The surface this antibody covers on its target, a bacterial plasmid stabilization protein, runs from the N-terminal strand and the loop after it onto two helices and across to a strand near the C-terminus. It mixes hydrophobic side chains with glutamates and lysines. Nothing here has been measured: the structures and the effects on binding all come from a prediction model.

The target sequence is: MFQLIFTESYFKKEKTFLKKHNELTDKYKNILKLLELNPNHPSLKLHKLQGKFQDKYAISLTYSYRILLSFAVVENEILLIDIGNHEDVY

The starting antibody Fv is: VH: QVQLQQSGPELVRPGVSVKISCKGSGHLSPNEEMHWVRQSHVKSLEWIGVIKLYSDTTNYNQRFKGKATMTVDKSSSTAYLELARLTSEDSAIYYCSRREYFEYRVTSYWGQGTTLTVSS VL: DIMLTQSPLSLPVSLGDQASISCRSSQGFLGSNGRNRLEWYLQKPGQSPKLLIYKVSKRASGVPDRFSGSGSGTDFILKISRVEAEDLGVYYCFQDNGTISTFGGGTKLEIK

Co-folded model of the target and the binder:
Amino acid sequence: MFQLIFTESYFKKEKTFLKKHNELTDKYKNILKLLELNPNHPSLKLHKLQGKFQDKYAISLTYSYRILLSFAVVENEILLIDIGNHEDVY
Amino acid sequence: QVQLQQSGPELVRPGVSVKISCKGSGHLSPNEEMHWVRQSHVKSLEWIGVIKLYSDTTNYNQRFKGKATMTVDKSSSTAYLELARLTSEDSAIYYCSRREYFEYRVTSYWGQGTTLTVSS
Amino acid sequence: DIMLTQSPLSLPVSLGDQASISCRSSQGFLGSNGRNRLEWYLQKPGQSPKLLIYKVSKRASGVPDRFSGSGSGTDFILKISRVEAEDLGVYYCFQDNGTISTFGGGTKLEIK
């Protein structure tokens, strides 16, 4: 079981994203629930990023949209960093 | 500043239901958890359950499954606890508590408590 | 379910004394690489509980440094280095494993 950690920056990005994509609200909540329970669940498609996002991860919300995150290994915490189109997040 | 205002005392007969409200003065934050806790006349705190606002996940203490139903009205920043089929053993003070995990810090805000008396 | 057992149930002290309150869990939090969300609350007479300590040892905002928490595995301790009158009341430990939360039975800190 992981603790999701929100920041003011992520809150703003989340609010903007869901306002623009309100039809994804229920799916987003289910994705956060899965992430909290098991970040390795196959439907999340968790993958490590390269380059300037070294030590960051992404999960899939949809084919087009991603959530950017990082892990605090010792305390089972997941920092939510960004949400948006994969082109904008990466 | 977050303040939680709970509904007033309830005196009810056994067998009925009651719905306790908990209204916040502030915004809803995605990382907020709304907890319900009761305190009996022996002054022990009992955790009833939680609603996690970021995922709408609800978790109940097994002892309160079927007894308690928690809901939130986000438009009014009001949480509700409904207690069914009341008995004298349900007489207690009921608290709501908002917990927030924000940038690795924990904050906790508590309502003033709602006294429930179930008498025959 | 995780049970939290507090001892002592009542702790009579003189002002200025050190006080120690124990909380024992029926299950370990740390062996699962899980979040150690052990907390301590104080409830003064006629008031709602207030958070003192979170994550075993971190003081909540505004909590004096005479309060310290420690522990690991199943055994946790709250210490008060010099008890003041405002510290009197009932202390509760609390755990949150991410799904289910539990309070300890309480420890009343009172004047001898």
């Amino acid at each position: 079981m992981f603790q999701l950690i929100f920041t003011e920056s992520y809150f703003k990005k989340e609010k903007t994203f869901l306002k623009k994509h309100n039809e994804l609200t229920d799916k987003y909540k289910n994705i956060l629930k899965l992430l909290e329970l098991n970040p390795n669940h196959p439907s999340l498609k968790l993958h490590k990023l390269q380059g300037k996002f070294q030590d960051k991860y992404a999960i899939s919300l949809t084919y087009s949209y991603r959530i950017l995150l990082s892990f605090a290994v010792v305390e089972n915490e997941i920092l939510l960093i960004d949400i948006g189109n994969h082109e904008d997040v990466y | 500043q977050v303040q939680l205002q709970q509904s007033g005392p309830e005196l009810v007969r056994p067998g009925v239901s009651v719905k306790i409200s908990c209204k916040g003065s502030g915004h809803l934050s995605p990382n907020e958890e709304m907890h319900w806790v009761r305190q009996s006349h022996v002054k022990s705190l009992e955790w009833i359950g939680v609603i996690k606002l970021y995922s709408d996940t609800t978790n109940y203490n097994q002892r309160f499954k079927g007894k308690a139903t928690m809901t939130v009205d986000k438009s009014s920043s009001t949480a509700y606890l409904e207690l069914a089929r009341l008995t004298s053993e349900d007489s207690a003070i009921y608290y709501c508590s908002r917990r927030e995990y924000f940038e690795y810090r924990v904050t906790s805000y508590w309502g003033q408590g709602t006294t429930l008396t179930v008498s025959s | 379910d995780i049970m939290l057992t507090q001892s002592p149930l009542s702790l009579p002290v003189s002002l200025g004394d050190q006080a120690s309150i124990s909380c024992r869990s029926s299950q370990g939090f740390l062996g699962s690489n899980g979040r150690n969300r052990l907390e301590w609350y104080l409830q003064k007479p006629g008031q709602s509980p207030k958070l003192l300590i979170y994550k075993v040892s971190k003081r909540a905002s505004g909590v004096p440094d005479r309060f310290s928490g420690s522990g690991s595995g199943t055994d946790f301790i709250l210490k008060i280095s010099r008890v003041e009158a405002e510290d009197l009341g009932v202390y509760y430990c609390f755990q949150d494993n991410g799904t289910i939360s539990t309070f300890g039975g309480g420890t009343k800190l009172e004047i001898k």

Residues are numbered sequentially along each chain, without an antibody numbering scheme. At the start, heavy-chain CDR-H1 lies against target Phe6 and Phe11, CDR-H2 reaches the helix bearing target Lys29 and Glu36, and CDR-H3 follows target residues Gln3 to Glu8. The light chain meets target Gln3 and the stretch from Glu75 to Glu77. Each mutant is compared with the parent sequence, meaning the best design so far.

Heavy-chain p.Tyr104Lys/light-chain p.Gly98Asp is predicted to weaken binding. In the parent sequence, heavy-chain Tyr104 of CDR-H3 rests on target Ile5 and Glu77, while light-chain Gly98 of CDR-L3 grazes target Met1. Lysine might seem a good partner for the glutamate, but it gives up a broad ring. The model cannot place this mutant reliably, so its new contacts are unknown.

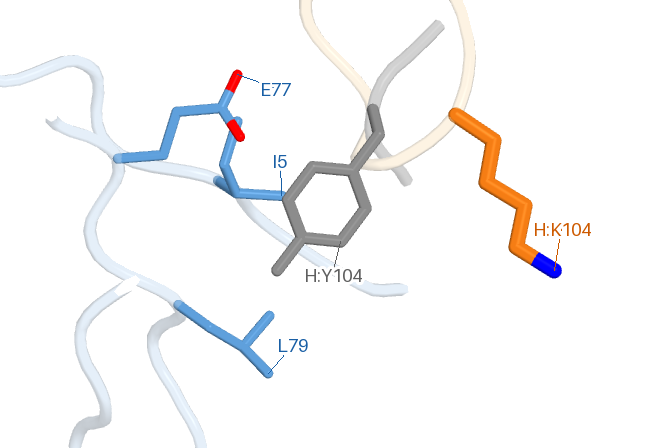
Heavy-chain p.Tyr104Lys laid onto the parent pose near target Ile5, Glu77 and Leu79, with the old side chain gray, the new one orange and target residues blue. Only one of the repeated predictions is pictured each time, with dashes for its possible hydrogen bonds; some don't hold up in repeat predictions, and the text doesn't count them.

Heavy-chain p.Pro30Thr/p.Phe102Leu leaves predicted binding about the same. In CDR-H1, threonine trades proline's contact with target Phe11 for a hydrogen bond to Glu14, and heavy-chain Ser29 takes over at Phe11. In CDR-H3, leucine only brushes the target, where phenylalanine lay against Thr7 and Glu8. Heavy-chain Tyr101 gains a backbone hydrogen bond to target Phe6, while light-chain Lys55 loses its salt bridge to target Glu75. Gains and losses may cancel, and the parent sequence stays.

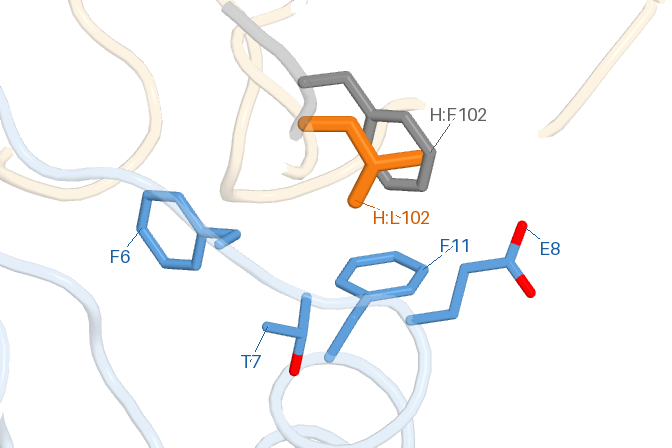
Heavy-chain p.Phe102Leu beside target Phe6, Thr7, Glu8 and Phe11.

With light-chain p.Gly34Leu/p.Gly98Tyr, predicted binding weakens. The two glycines, in CDR-L1 and CDR-L3, lie just within reach of target Asn76 and Met1 respectively. Larger side chains could crowd the interface or disfavor backbone shapes that glycine allows, but there is no dependable pose to check this against.

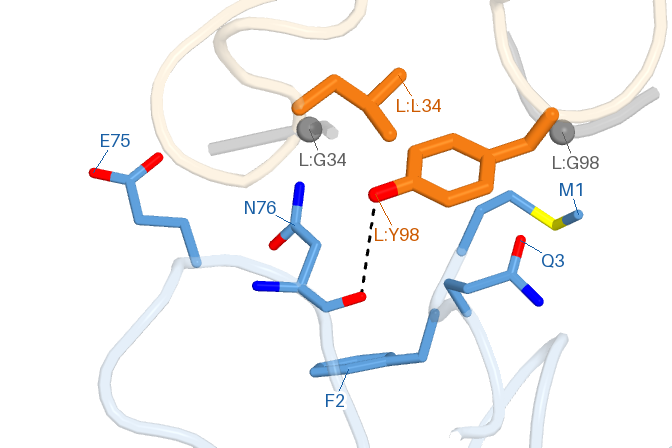
Light-chain p.Gly34Leu/p.Gly98Tyr near target Met1, Gln3 and Asn76.

Heavy-chain p.Asp56Asn/p.Tyr101Phe/p.Phe102Ile/light-chain p.Gly98Phe is predicted to weaken binding. Asparagine removes the charge that paired heavy-chain Asp56 of CDR-H2 with target Lys29. The other mutations strip a hydroxyl from the ring on target Gln3, put a branched side chain beside Thr7 and Glu8, and add bulk near Met1. The pose is uncertain, and the four effects cannot be separated.

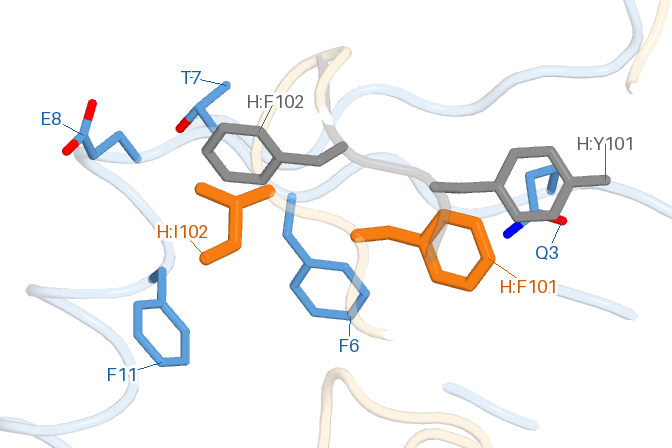
Heavy-chain p.Tyr101Phe/p.Phe102Ile near target Gln3, Phe6, Thr7 and Glu8.

Weaker binding is predicted for heavy-chain p.Tyr54Ser/light-chain p.Lys55Glu. Heavy-chain Tyr54 of CDR-H2 nestles among target Leu4, Phe6 and Leu32 and hydrogen-bonds to Glu36, a span serine is too short to cover. Light-chain Lys55 of CDR-L2 forms salt bridges with target Glu75 and Glu77, which a glutamate would probably repel. Either change could explain why no reliable pose emerges.

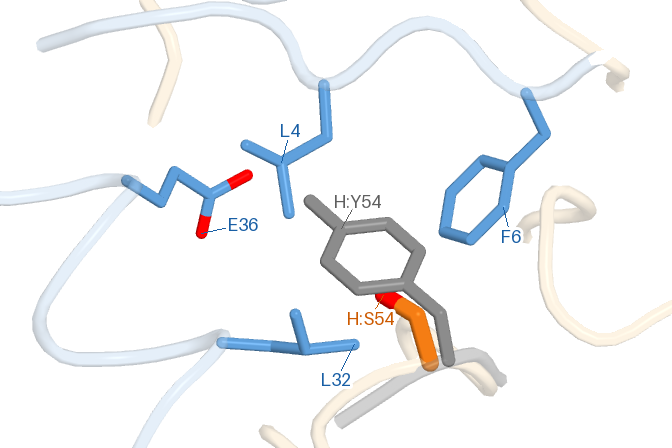
Heavy-chain p.Tyr54Ser laid onto the parent pose among target Leu4, Phe6, Leu32 and Glu36.

Heavy-chain p.Leu28Gly/p.Asn31Ile is predicted to strengthen binding, and becomes the parent sequence. Both positions are in CDR-H1. Residue 31 keeps its contact with target Phe6, now through a hydrophobic side chain that plausibly suits the ring better than an amide does. Residue 28 has no stable contact either way, though glycine may alter the loop, so the credit remains shared. Heavy-chain Tyr54 loses touch with target Leu32.

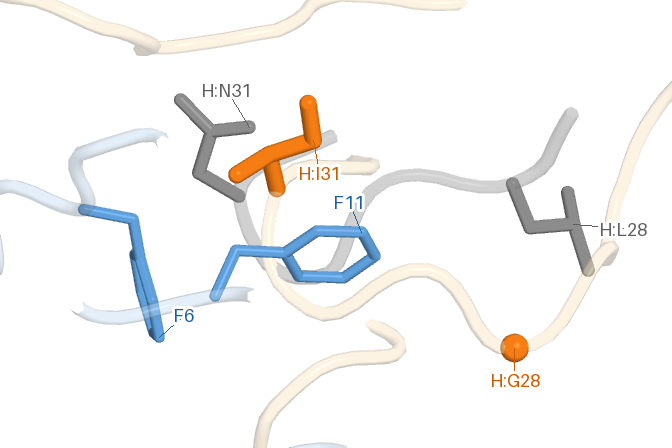
Heavy-chain p.Leu28Gly/p.Asn31Ile with target Phe6 and Phe11.

For heavy-chain p.Tyr54Arg/light-chain p.Gly98Ala, the prediction is weaker binding, with no trustworthy pose. Arginine could in principle pair with target Glu36, but it would bring charge to the greasy Leu4 and Phe6 that tyrosine covers. Even the small alanine near target Met1 may contribute.

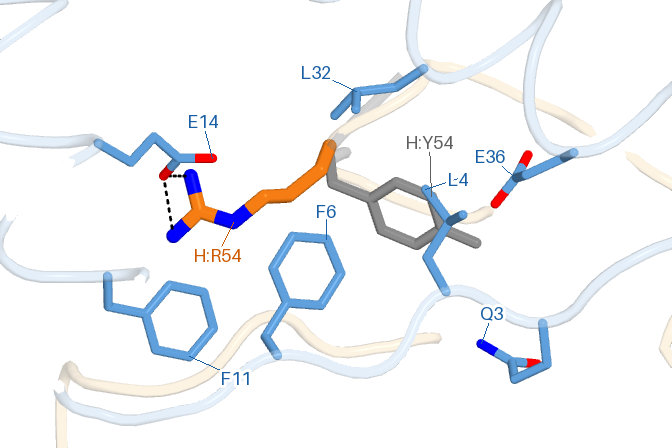
Heavy-chain p.Tyr54Arg near target Leu4, Phe6, Leu32 and Glu36.

Heavy-chain p.Pro30Arg/p.Asp56Glu/p.Tyr101Phe/p.Phe102Met is predicted to weaken binding greatly. All four original residues touch the target: proline at Phe11, aspartate at Lys29, tyrosine at Gln3 and Ile5, and phenylalanine from Phe6 to Glu8. Three replacements are longer or more flexible, which might loosen the fit, but the model settles on no convincing arrangement.

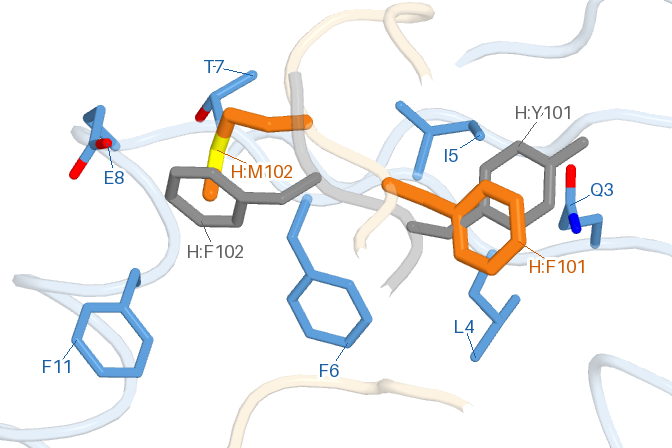
Heavy-chain p.Tyr101Phe/p.Phe102Met along the target stretch from Gln3 to Glu8.

A large drop in predicted binding follows heavy-chain p.Tyr54Glu/light-chain p.Gly31Asn. Glutamate would put a negative charge where tyrosine hydrogen-bonds to target Glu36, and would cover Leu4 and Phe6 poorly. That seems the likelier cause, since light-chain Gly31 of CDR-L1 makes no lasting contact, although the unresolved pose leaves it an inference.

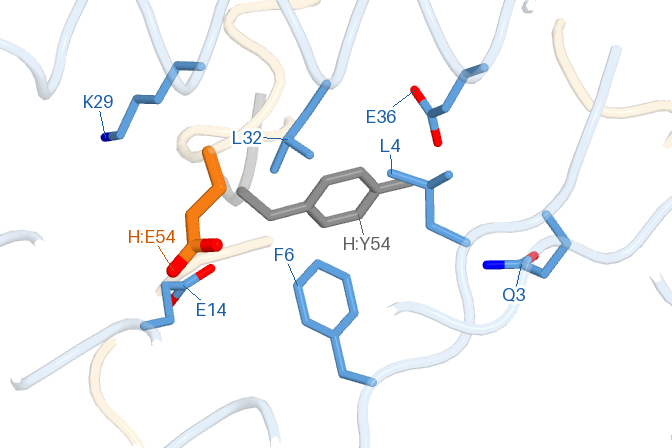
Heavy-chain p.Tyr54Glu laid onto the parent pose near target Leu4, Phe6 and Glu36.

Heavy-chain p.Tyr54Trp/p.Tyr101Thr/light-chain p.Arg35Thr/p.Arg37Asn is also predicted to weaken binding sharply. Tryptophan is aromatic, but it is bulkier and lacks the hydroxyl to offer target Glu36. The remaining mutations all shorten side chains around target Gln3, where heavy-chain Tyr101 rests, light-chain Arg35 makes a hydrogen bond and light-chain Arg37 makes slight contact. No firm pose shows which matters most.

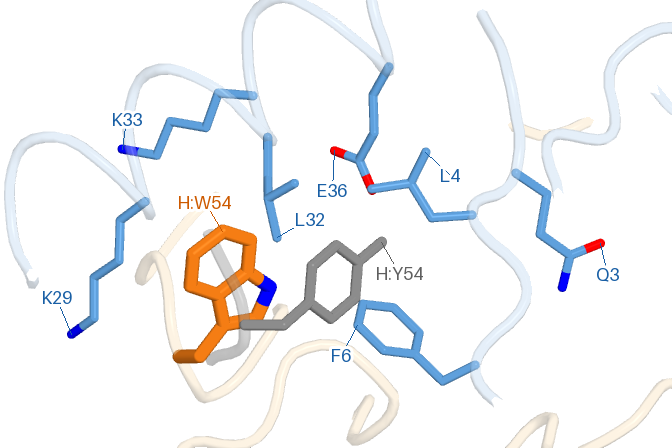
Heavy-chain p.Tyr54Trp near target Leu4, Phe6, Leu32 and Glu36.

Heavy-chain p.Pro30Leu/light-chain p.Arg35Ile has little effect on predicted binding, and the parent sequence is kept. Leucine leans on target Glu14 instead of Phe11, while isoleucine in CDR-L1 gives up arginine's hydrogen bond to target Gln3. That bond therefore looks dispensable, unless the leucine makes up for it.

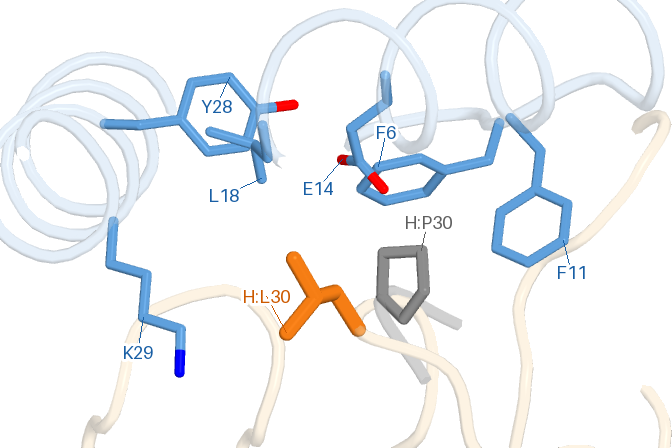
Heavy-chain p.Pro30Leu near target Phe11, Glu14 and Leu18.

Heavy-chain p.Phe102Leu/p.Glu103Asp strengthens predicted binding, and both mutations are carried forward. This time leucine keeps phenylalanine's contacts with target Phe6, Thr7 and Glu8. Aspartate preserves the backbone-to-backbone hydrogen bond with Phe6 and the contact with Thr7, but loses a hydrogen bond to the Glu8 backbone and sits near that residue's negative charge. These contacts do not explain the gain.

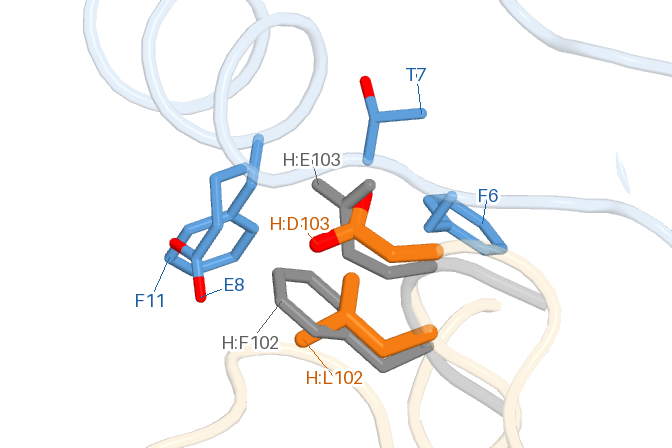
Heavy-chain p.Phe102Leu/p.Glu103Asp beside target Phe6, Thr7 and Glu8.

The model predicts that heavy-chain p.Tyr54Phe/p.Asp56Ser weakens binding. Lacking a hydroxyl, the ring loses its hydrogen bond to target Glu36 and leaves Leu4 and Phe6 for Tyr28, Lys29 and Leu32. Serine gives up the salt bridge to target Lys29. The pose shifts, rearranging CDR-H1 and taking heavy-chain Tyr101 off target Gln3 and Ile5, which suggests that one or both polar links help to position the antibody.

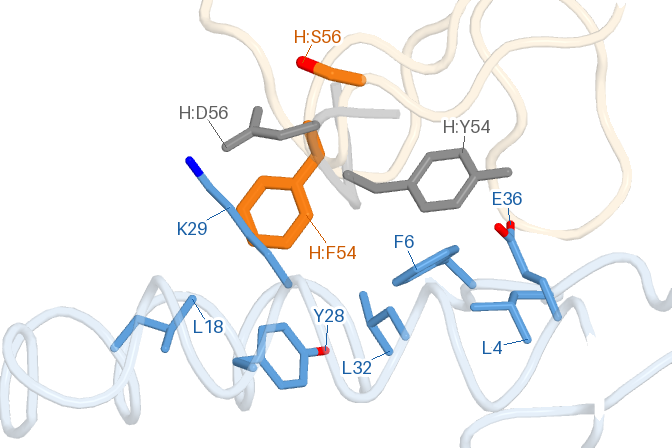
Heavy-chain p.Tyr54Phe/p.Asp56Ser with target Tyr28, Lys29, Leu32 and Glu36.

Heavy-chain p.Pro30Ser/p.Thr58Ile/light-chain p.Gly34Pro/p.Ile100Thr is predicted to strengthen binding, making it the new parent sequence. Serine hydrogen-bonds to target Glu14, and heavy-chain Ile31 picks up target Phe11, which proline had covered. The other three positions have no persistent contact before or after. Threonine at heavy-chain position 30 made a similar hydrogen bond without a net gain, so the bond alone may not account for this result.

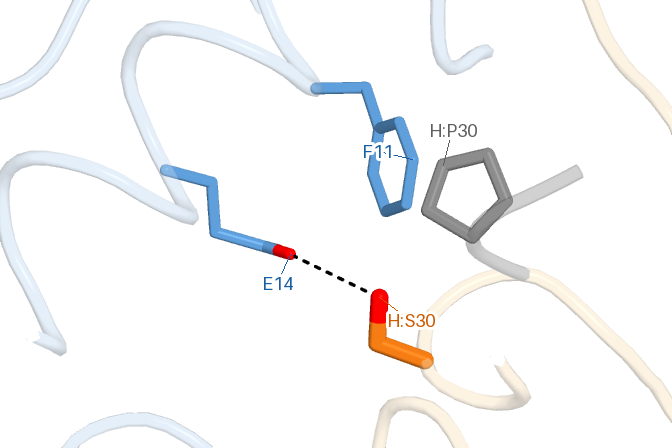
Heavy-chain p.Pro30Ser near target Phe11 and Glu14, with the old binder laid onto the new pose.

Much weaker binding is predicted for heavy-chain p.Thr57His/p.Tyr101Gly. Histidine in CDR-H2 presses against target Met1, Lys33 and Leu37, where threonine only skimmed Lys33 and Glu36. Glycine, however, forfeits tyrosine's contacts with target Gln3 and Ile5 and its hydrogen bond to Glu77. The antibody shifts, and light-chain Lys55 also loses its salt bridge to target Glu77.

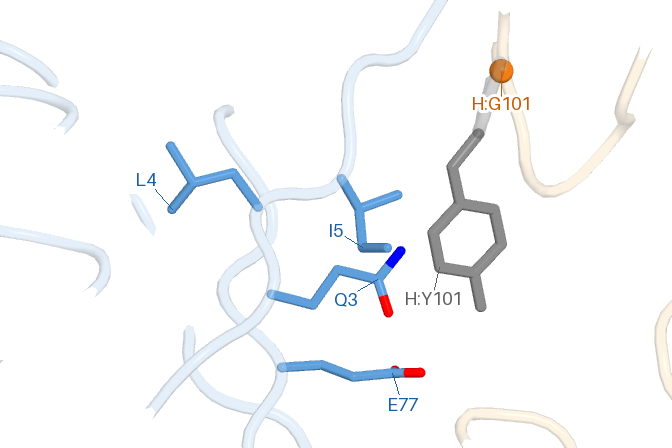
Heavy-chain p.Tyr101Gly near target Gln3, Leu4, Ile5 and Glu77.

Heavy-chain p.Thr57His/p.Glu100Phe weakens predicted binding. Histidine makes the same new contacts, while residue 100 of CDR-H3 stays clear of the target in both forms. The contacts offer no clear reason for the loss, so added contact evidently guarantees nothing. The drop is smaller than in the previous mutant, consistent with heavy-chain Tyr101 mattering, although the second mutation prevents a clean comparison.

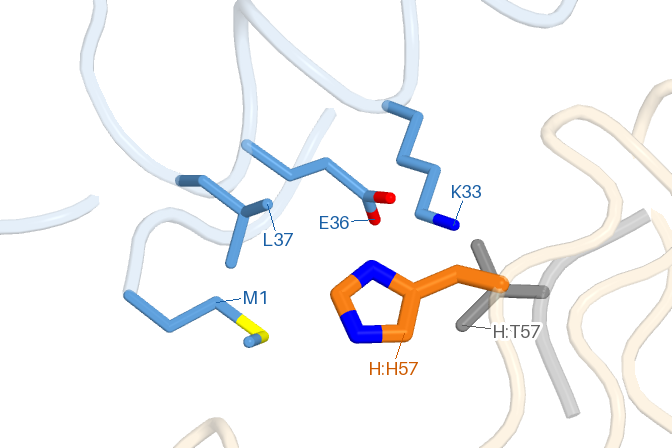
Heavy-chain p.Thr57His near target Met1, Lys33, Glu36 and Leu37.

Heavy-chain p.Tyr104Gly/light-chain p.Asn97Leu is predicted to weaken binding. The tyrosine now covers target Ile5 and Leu79, whereas glycine only grazes Ile5 and Phe6. Light-chain residue 97, in CDR-L3, has no consistent contact as either amino acid. Losing the ring over this hydrophobic patch is the likely cost, as it may have been with lysine.

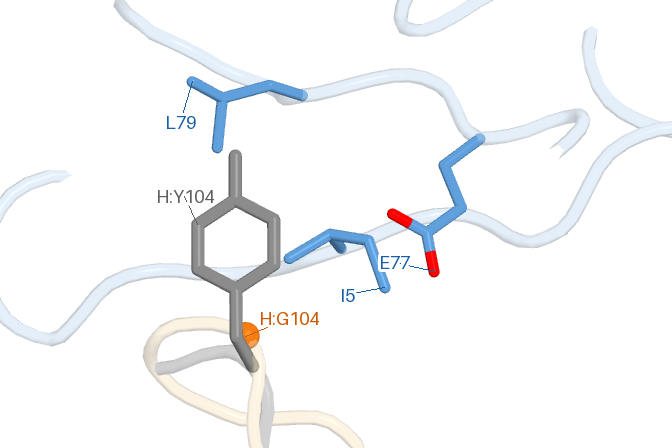
Heavy-chain p.Tyr104Gly near target Ile5, Glu77 and Leu79.

With heavy-chain p.Val106Leu/light-chain p.Thr99Ile, predicted binding strengthens, and both mutations are kept. Isoleucine in CDR-L3 reaches target Met1, making a hydrophobic contact that threonine lacked. Heavy-chain residue 106 in CDR-H3 remains off the target, though it could act indirectly. The gain comes despite heavy-chain Tyr101 losing its hydrogen bond to target Glu77.

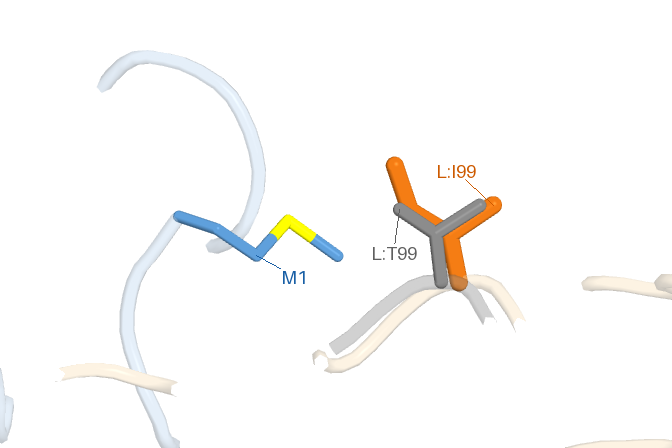
Light-chain p.Thr99Ile beside target Met1.

This mutant is the best design overall, with a confidently modelled interface and far stronger predicted binding than the starting antibody. It carries heavy-chain p.Leu28Gly/p.Pro30Ser/p.Asn31Ile/p.Thr58Ile/p.Phe102Leu/p.Glu103Asp/p.Val106Leu and light-chain p.Gly34Pro/p.Thr99Ile/p.Ile100Thr.

The final sequence is: VH: QVQLQQSGPELVRPGVSVKISCKGSGHGSSIEEMHWVRQSHVKSLEWIGVIKLYSDTINYNQRFKGKATMTVDKSSSTAYLELARLTSEDSAIYYCSRREYLDYRLTSYWGQGTTLTVSS VL: DIMLTQSPLSLPVSLGDQASISCRSSQGFLGSNPRNRLEWYLQKPGQSPKLLIYKVSKRASGVPDRFSGSGSGTDFILKISRVEAEDLGVYYCFQDNGITSTFGGGTKLEIK

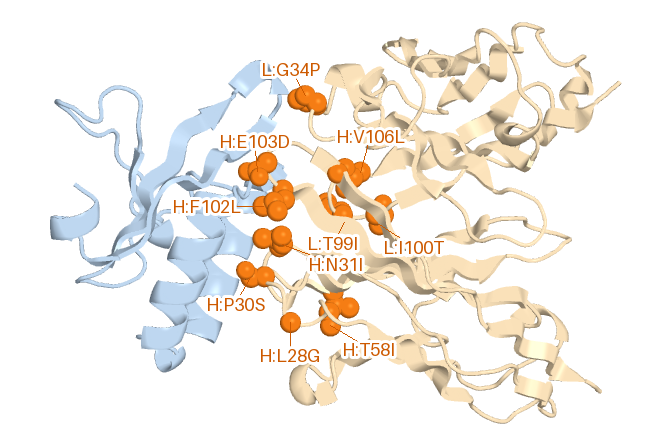
The whole final complex, with the target pale blue, the binder pale orange and the side chains that differ from the start as orange spheres.

The predictions favor a binder that covers the hydrophobic residues near the target's N-terminus and pairs with the charges around them. Because every mutant combines mutations, the preference at each position is an inference. Heavy-chain position 54 appears to need tyrosine, with a ring for target Leu4 and Phe6 and a hydroxyl for Glu36. Tyrosines are also favored at heavy-chain 101, against target Gln3, and 104, over Ile5 and Leu79. Leucine and aspartate at heavy-chain 102 and 103 follow target Phe6 to Glu8, held by a backbone hydrogen bond.

Around this core, the favored design has isoleucine at heavy-chain 31 for target Phe6 and Phe11, a small hydroxyl side chain at heavy-chain 30 for Glu14, and isoleucine at light-chain 99 for Met1. It retains the salt bridges from heavy-chain Lys52 to target Glu36, heavy-chain Asp56 to target Lys29, and light-chain Lys55 to target Glu75 and Glu77. The predictions argue against replacing those three tyrosines, altering heavy-chain Asp56, reversing the charge at light-chain 55, putting histidine at heavy-chain 57, or adding a side chain at light-chain Gly98.